Refining a nanobody against a Burkholderiaceae transcriptional regulator

The target, a transcriptional regulator from Burkholderiaceae, or possibly one domain of it: MRSLNTRYRGFRLVASARADCDGLHAASVIIRKHGHPARSFNDLDLFHDDFDALQYATTWGRIWIEANVRSPALSQAASDR

The starting nanobody, numbered sequentially like the target, without an antibody scheme: QVQLVESGGGLVQAGGSLRLSCVVSGSASNIIPVGWYRQAPGKQRELVAAIFSNGATMYVDSVKGRFTISKDNAKKTVYLQMNSLKPEDTADYFCNLIVFSEYGEEVWGQGTQVTVSS

Every structure and every effect on binding here is a computer prediction, not a measurement.

We begin with A50F+F52L+N54I+F100S, which scores far below the starting design, our first parent. In the binder's CDR2, Ala50 rests on target Ile63, Phe52 lies against target Tyr56, Trp60 and Ile63, and Asn54 hydrogen-bonds to the backbone of target Leu44. CDR3's Phe100 only grazes target Thr59. The variant cannot be placed reliably, so we cannot single out a cause.

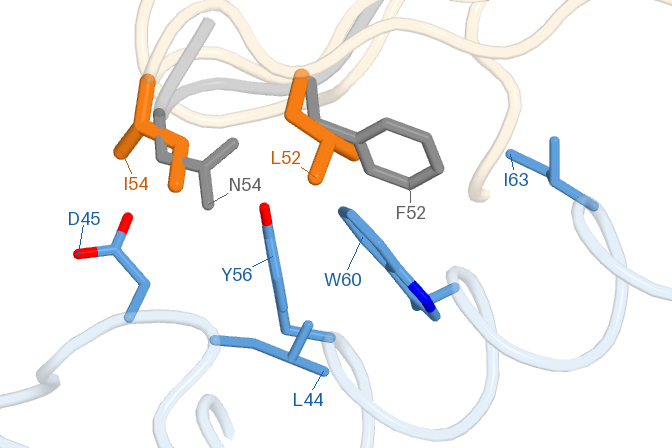
F52L and N54I on the parent's pose near target Leu44, Tyr56, Trp60 and Ile63, with old side chains gray, new ones orange and target residues blue. Only one of the repeated predictions is pictured each time, with dashes for its possible hydrogen bonds; the discussion ignores those that don't recur across predictions.

Next is G104P, in CDR3, and computed binding goes up. Neither residue holds a steady contact with the target, but the binder's framework Tyr37 gains a hydrogen bond and packing with target Glu66. Proline may help indirectly by stiffening the loop. This variant becomes the parent.

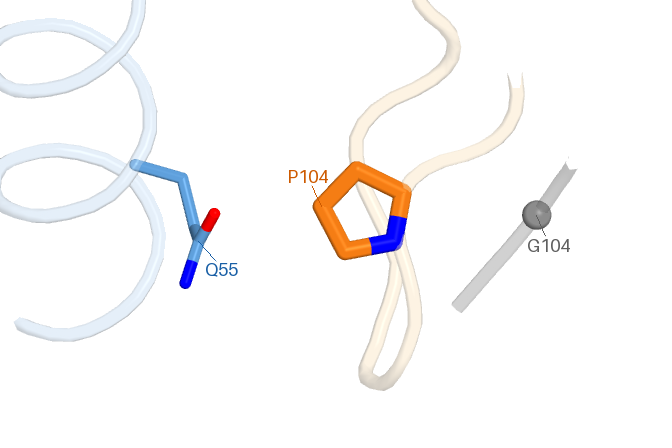
G104P and target Gln55, with the old binder laid onto the new pose.

F52V+S53N+Y59F+E102D comes out far behind in the prediction, with no dependable pose. In the parent, binder Ser53 and Tyr59 only brush the target, and Glu102 has no lasting contact. That makes the small valine replacing the well-packed Phe52 the natural suspect, though this step does not isolate it.

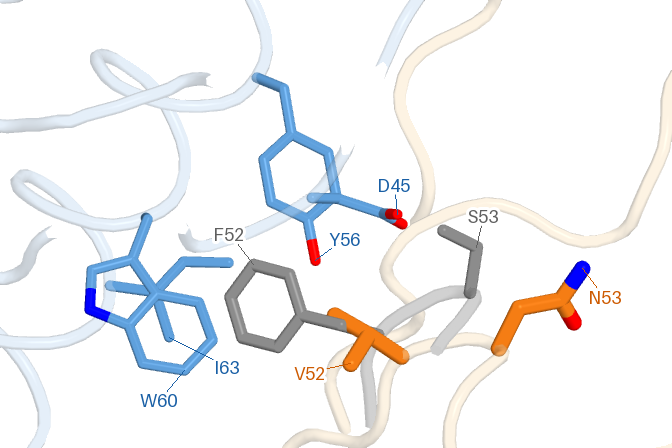
F52V and S53N on the parent's pose, near target Asp45, Tyr56, Trp60 and Ile63.

N54D+M58L+I98L+P104T is predicted to destabilize the complex severely. The parent's Asn54 hydrogen-bonds to target Leu44 and Tyr56 and sits against target Asp45, which might repel an aspartate. The variant also alters the binder's Met58, nestled among target Trp60, Ile63 and Trp64, and its Ile98, and removes the new proline. Without a credible pose, these effects stay entangled.

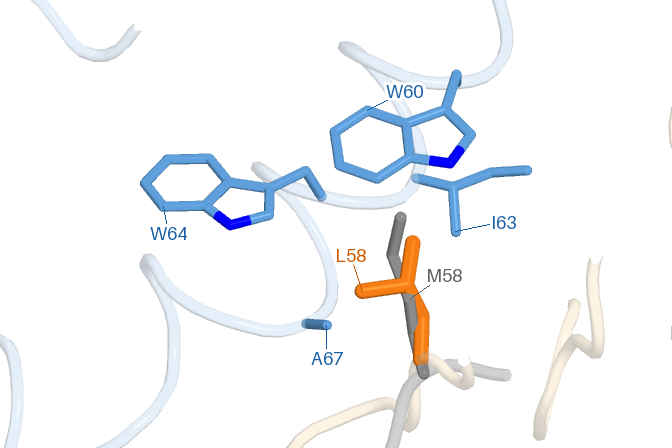
M58L beside target Trp60, Ile63, Trp64 and Ala67.

With F52I alone, computed binding goes down sharply, and the model can no longer dock the binder with confidence. Isoleucine is hydrophobic too, so shape probably matters: a short side chain branched near the backbone may not spread across target Tyr56, Trp60 and Ile63 as the ring does.

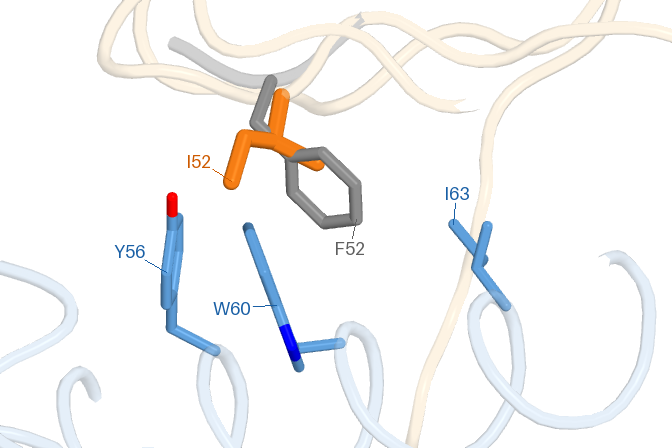
F52I on the parent's pose, facing target Tyr56, Trp60 and Ile63.

S53E also scores far below the parent and yields no trustworthy pose. The binder's Ser53 makes only glancing contact with target Asp45 and Tyr56, but a longer, negatively charged side chain could crowd that spot or repel the aspartate.

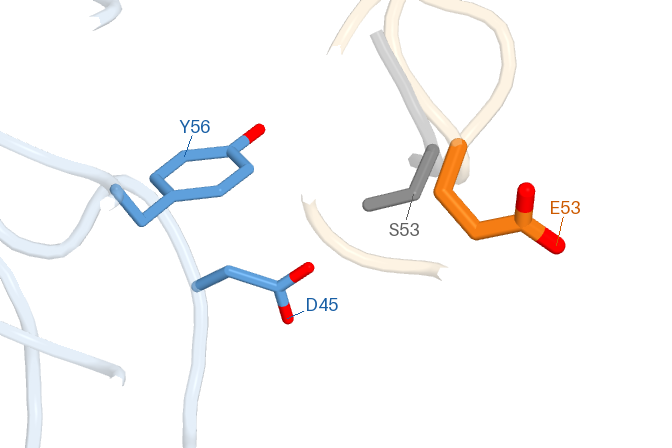
S53E on the parent's pose, next to target Asp45 and Tyr56.

In CDR1, P33A comes out ahead in the prediction. Proline presses against target Thr59 and Ile63, whereas alanine just skims them. Meanwhile, binder Phe100 leaves target Gln55 for target Phe47 and Asp52. Perhaps the smaller residue lets the loops settle differently. We carry Ala33 forward alongside Pro104.

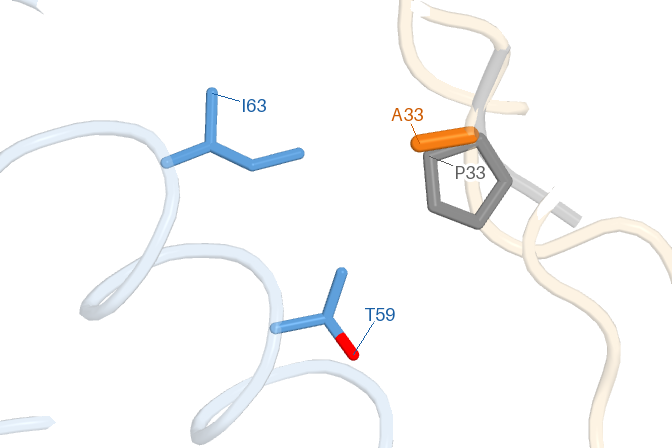
P33A by target Thr59 and Ile63, with the old binder laid onto the new pose.

A56Q leaves computed binding essentially unchanged. Both side chains lean on target Trp60, so this CDR2 position seems to have spare room. The parent stays.

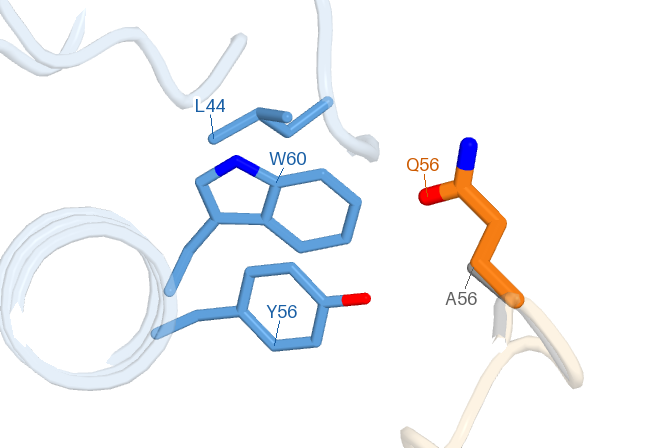
A56Q near target Leu44, Tyr56 and Trp60, with the old binder laid onto the new pose.

For N30G+N54G+M58Q+S101G, computed binding goes down. The binder's Gln58 keeps methionine's neighbors and adds hydrogen bonds to the backbone of target Trp60 and Trp64. However, its Gly54 gives up asparagine's hydrogen bonds, Tyr37 loses target Glu66, and Ala50 loses target Ile63. Binder positions 30 and 101 had little or no contact to lose. New hydrogen bonds alone do not guarantee a better prediction.

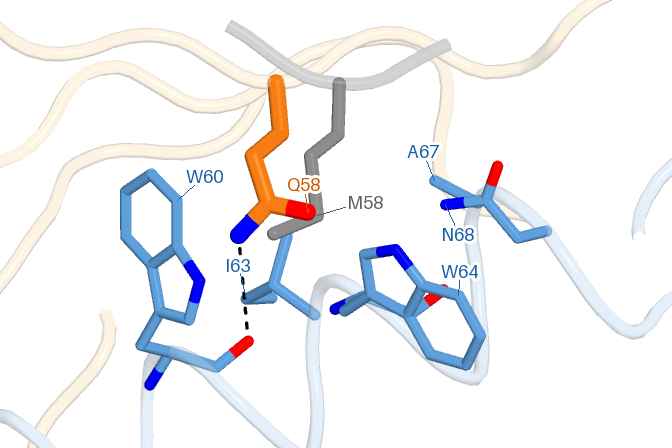
M58Q among target Trp60, Ile63, Trp64, Ala67 and Asn68.

I32L+A33W+F52I+N54K falls far behind in the prediction, and its placement is unresolved. It includes F52I, which was damaging by itself in an earlier parent. It also reshapes binder Ile32, which lies along target Gln55, Tyr56 and Thr59, and puts a large ring at position 33, where a smaller residue had helped.

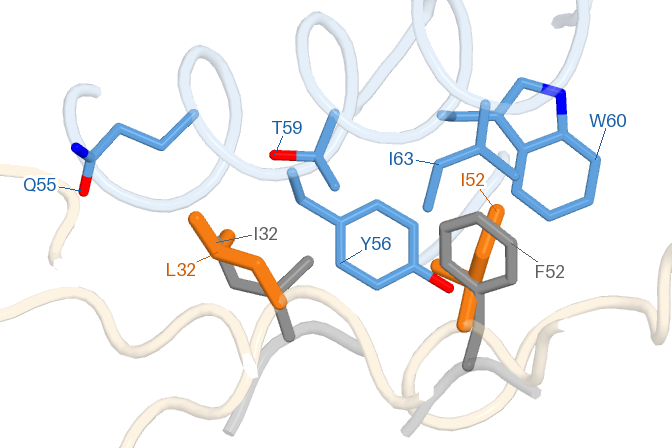
I32L and F52I on the parent's pose, against target Gln55, Tyr56, Thr59, Trp60 and Ile63.

E102R scores level with the parent. Arginine lies against target Phe51, which glutamate only brushed, but neither that contact nor the reversed charge brings a clear gain. We keep glutamate for now.

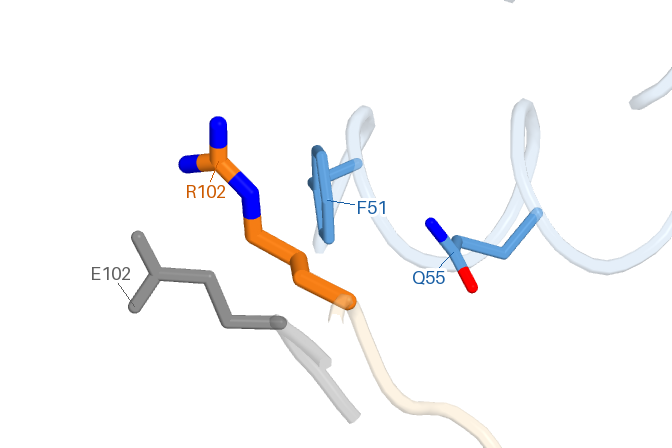
E102R near target Phe51 and Gln55.

Under I32V, computed binding goes down steeply. Valine, one carbon shorter, still meets target Tyr56 and Thr59 but no longer reaches Gln55. Elsewhere, binder Phe100 moves from target Phe47 and Asp52 to Gln55 and Thr58, and binder Tyr37 loses its packing with target Glu66. Length at position 32 may help hold the wider interface in place.

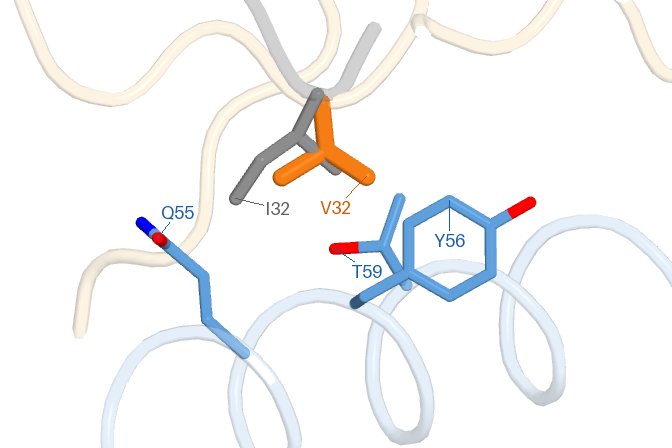
I32V beside target Gln55, Tyr56 and Thr59.

S53T+Y59H+F100W+S101R is predicted to destabilize the complex greatly. The binder's Thr53 and His59 remain marginal contacts. Its Arg101 forms a salt bridge with target Asp52, while Trp100 abandons target Phe47 and Asp52 for Gln55, Thr58 and Arg62. Binder Phe52 and Ile98 both lose target Thr59, and Tyr37 loosens against target Glu66. The salt bridge apparently cannot make up for the lost packing.

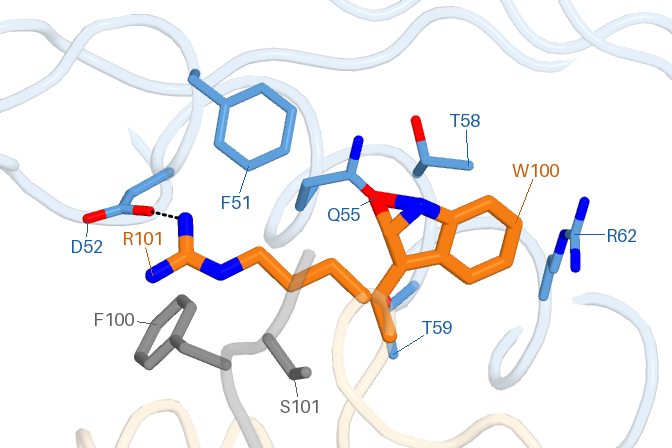
F100W and S101R near target Phe51, Asp52, Gln55, Thr58 and Arg62, with the old binder laid onto the new pose.

F52M+N54K+M58L+F100W roughly ties with the parent in the prediction, in a shifted pose. The binder's Met52 retains target Tyr56, Thr59 and Trp60 but loses Ile63. Its Lys54 stretches along target Asp45, Phe47 and Tyr56 and hydrogen-bonds to the Leu46 backbone. Binder Leu58 keeps methionine's contacts, and Trp100 turns to target Gln55 and Thr58. So a long, flexible side chain can replace Phe52, at least in this company. The parent is retained.

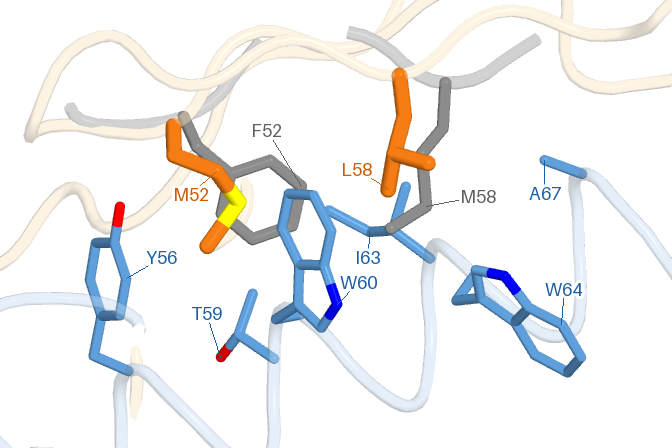
F52M and M58L along target Tyr56, Thr59, Trp60, Ile63 and Trp64.

F52L+S53T+A56P+P104N scores below the parent, and again the pose moves. The binder's Leu52 misses target Thr59, its Pro56 comes off target Trp60, and Thr53 and Asn104 make no steady contact. Binder Asn54 gains a hydrogen bond to target Asp45, but Ile32 loses target Gln55. Binder Tyr37 also loses its hold on target Glu66, which arrived with Pro104 and may depend partly on it.

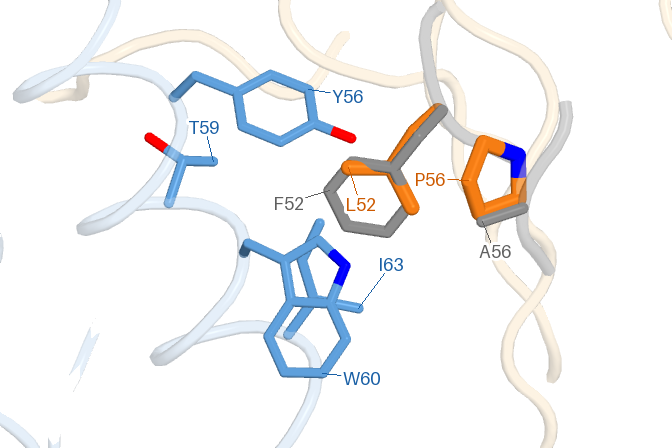
F52L and A56P near target Tyr56, Thr59, Trp60 and Ile63.

A50M+F52L+N54K+Y59R comes out far behind in the prediction, with no settled pose. Leucine at binder position 52 and lysine at 54 have each appeared in a docked variant. Methionine might crowd target Ile63, where Ala50 fits, but the combination or Arg59 could equally be responsible.

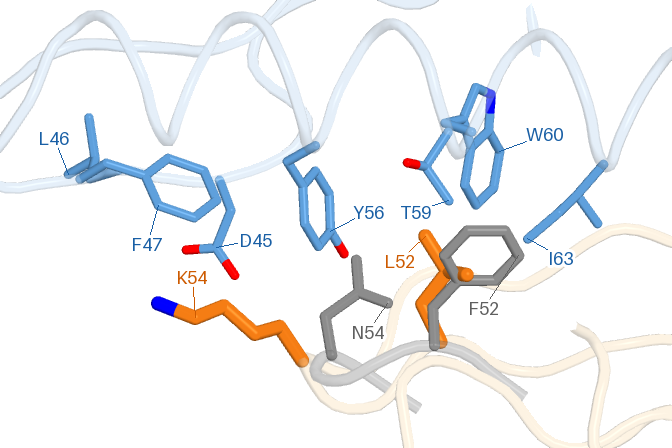
F52L and N54K on the side of the interface containing target Asp45, Phe47, Tyr56, Trp60 and Ile63.

A56M makes no real difference to computed binding. Like alanine and glutamine, methionine simply rests on target Trp60, so the parent stands.

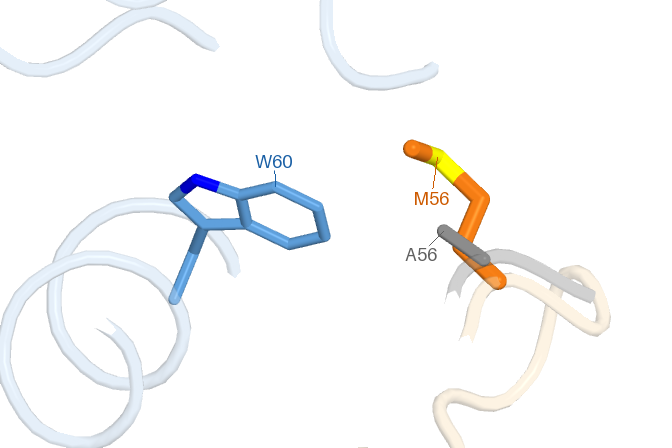
A56M against target Trp60.

N54G+M58L+I98V+E102R is predicted to stabilize the complex. The binder's Leu58 preserves the contacts with target Trp60, Ile63 and Trp64, and its Val98 stays on target Thr59. Binder Gly54 forfeits two hydrogen bonds, and Arg102 only grazes target Phe51 and Gln55. Elsewhere, framework Leu47 gains target Ile63, and binder Phe100 adds target Gln55. Closer packing may explain the gain, but no single substitution can take the credit. All four enter the new parent.

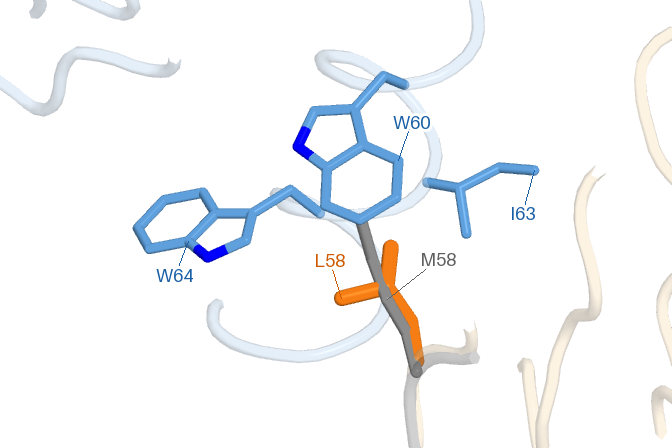
M58L among target Trp60, Ile63 and Trp64, with the old binder laid onto the new pose.

I32Q scores about even with this parent. Glutamine gives up packing with target Tyr56 and Thr59, but hydrogen-bonds to Gln55 and Thr59 and still lies against Gln55. Unlike valine, it seems long enough to span the site, trading nonpolar contact for polar. Isoleucine stays.

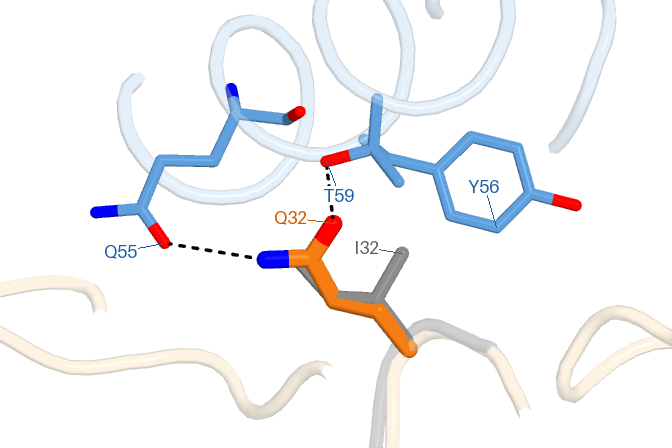
I32Q next to target Gln55, Tyr56 and Thr59.

The best design overall carries P33A+N54G+M58L+I98V+E102R+G104P. It scores far above the start, and its interface is predicted with confidence.

Its sequence is: QVQLVESGGGLVQAGGSLRLSCVVSGSASNIIAVGWYRQAPGKQRELVAAIFSGGATLYVDSVKGRFTISKDNAKKTVYLQMNSLKPEDTADYFCNLVVFSRYPEEVWGQGTQVTVSS

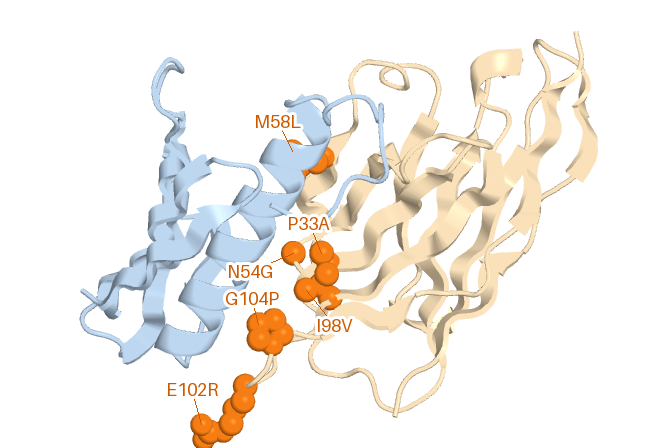
The final complex, with the target pale blue, the binder pale orange and side chains that differ from the start as orange spheres.

So what does this target want? The predictions favor hydrophobic coverage of the helical face formed by its Tyr56, Thr59, Trp60, Ile63 and Trp64. At the center is binder Phe52, for which methionine is tolerated in one combination. Binder position 58 suits leucine or methionine, position 98 valine or isoleucine, and position 32 a side chain that reaches target Gln55, such as isoleucine or glutamine. Small residues serve at binder positions 33 and 50, while 56 accepts several kinds.

Around that core, the favored design sets framework Tyr37 against target Glu66, and framework Leu47 and Val60 against target Ala67. In CDR3, Phe100 covers target Phe47, Asp52, Gln55 and Tyr56, the Ser101 backbone hydrogen-bonds to target Gln55, and Pro104 probably steadies the loop. The predictions argue against isoleucine at binder position 52, valine at 32 and glutamate at 53, and against gaining a hydrogen bond or salt bridge at the expense of the surrounding packing.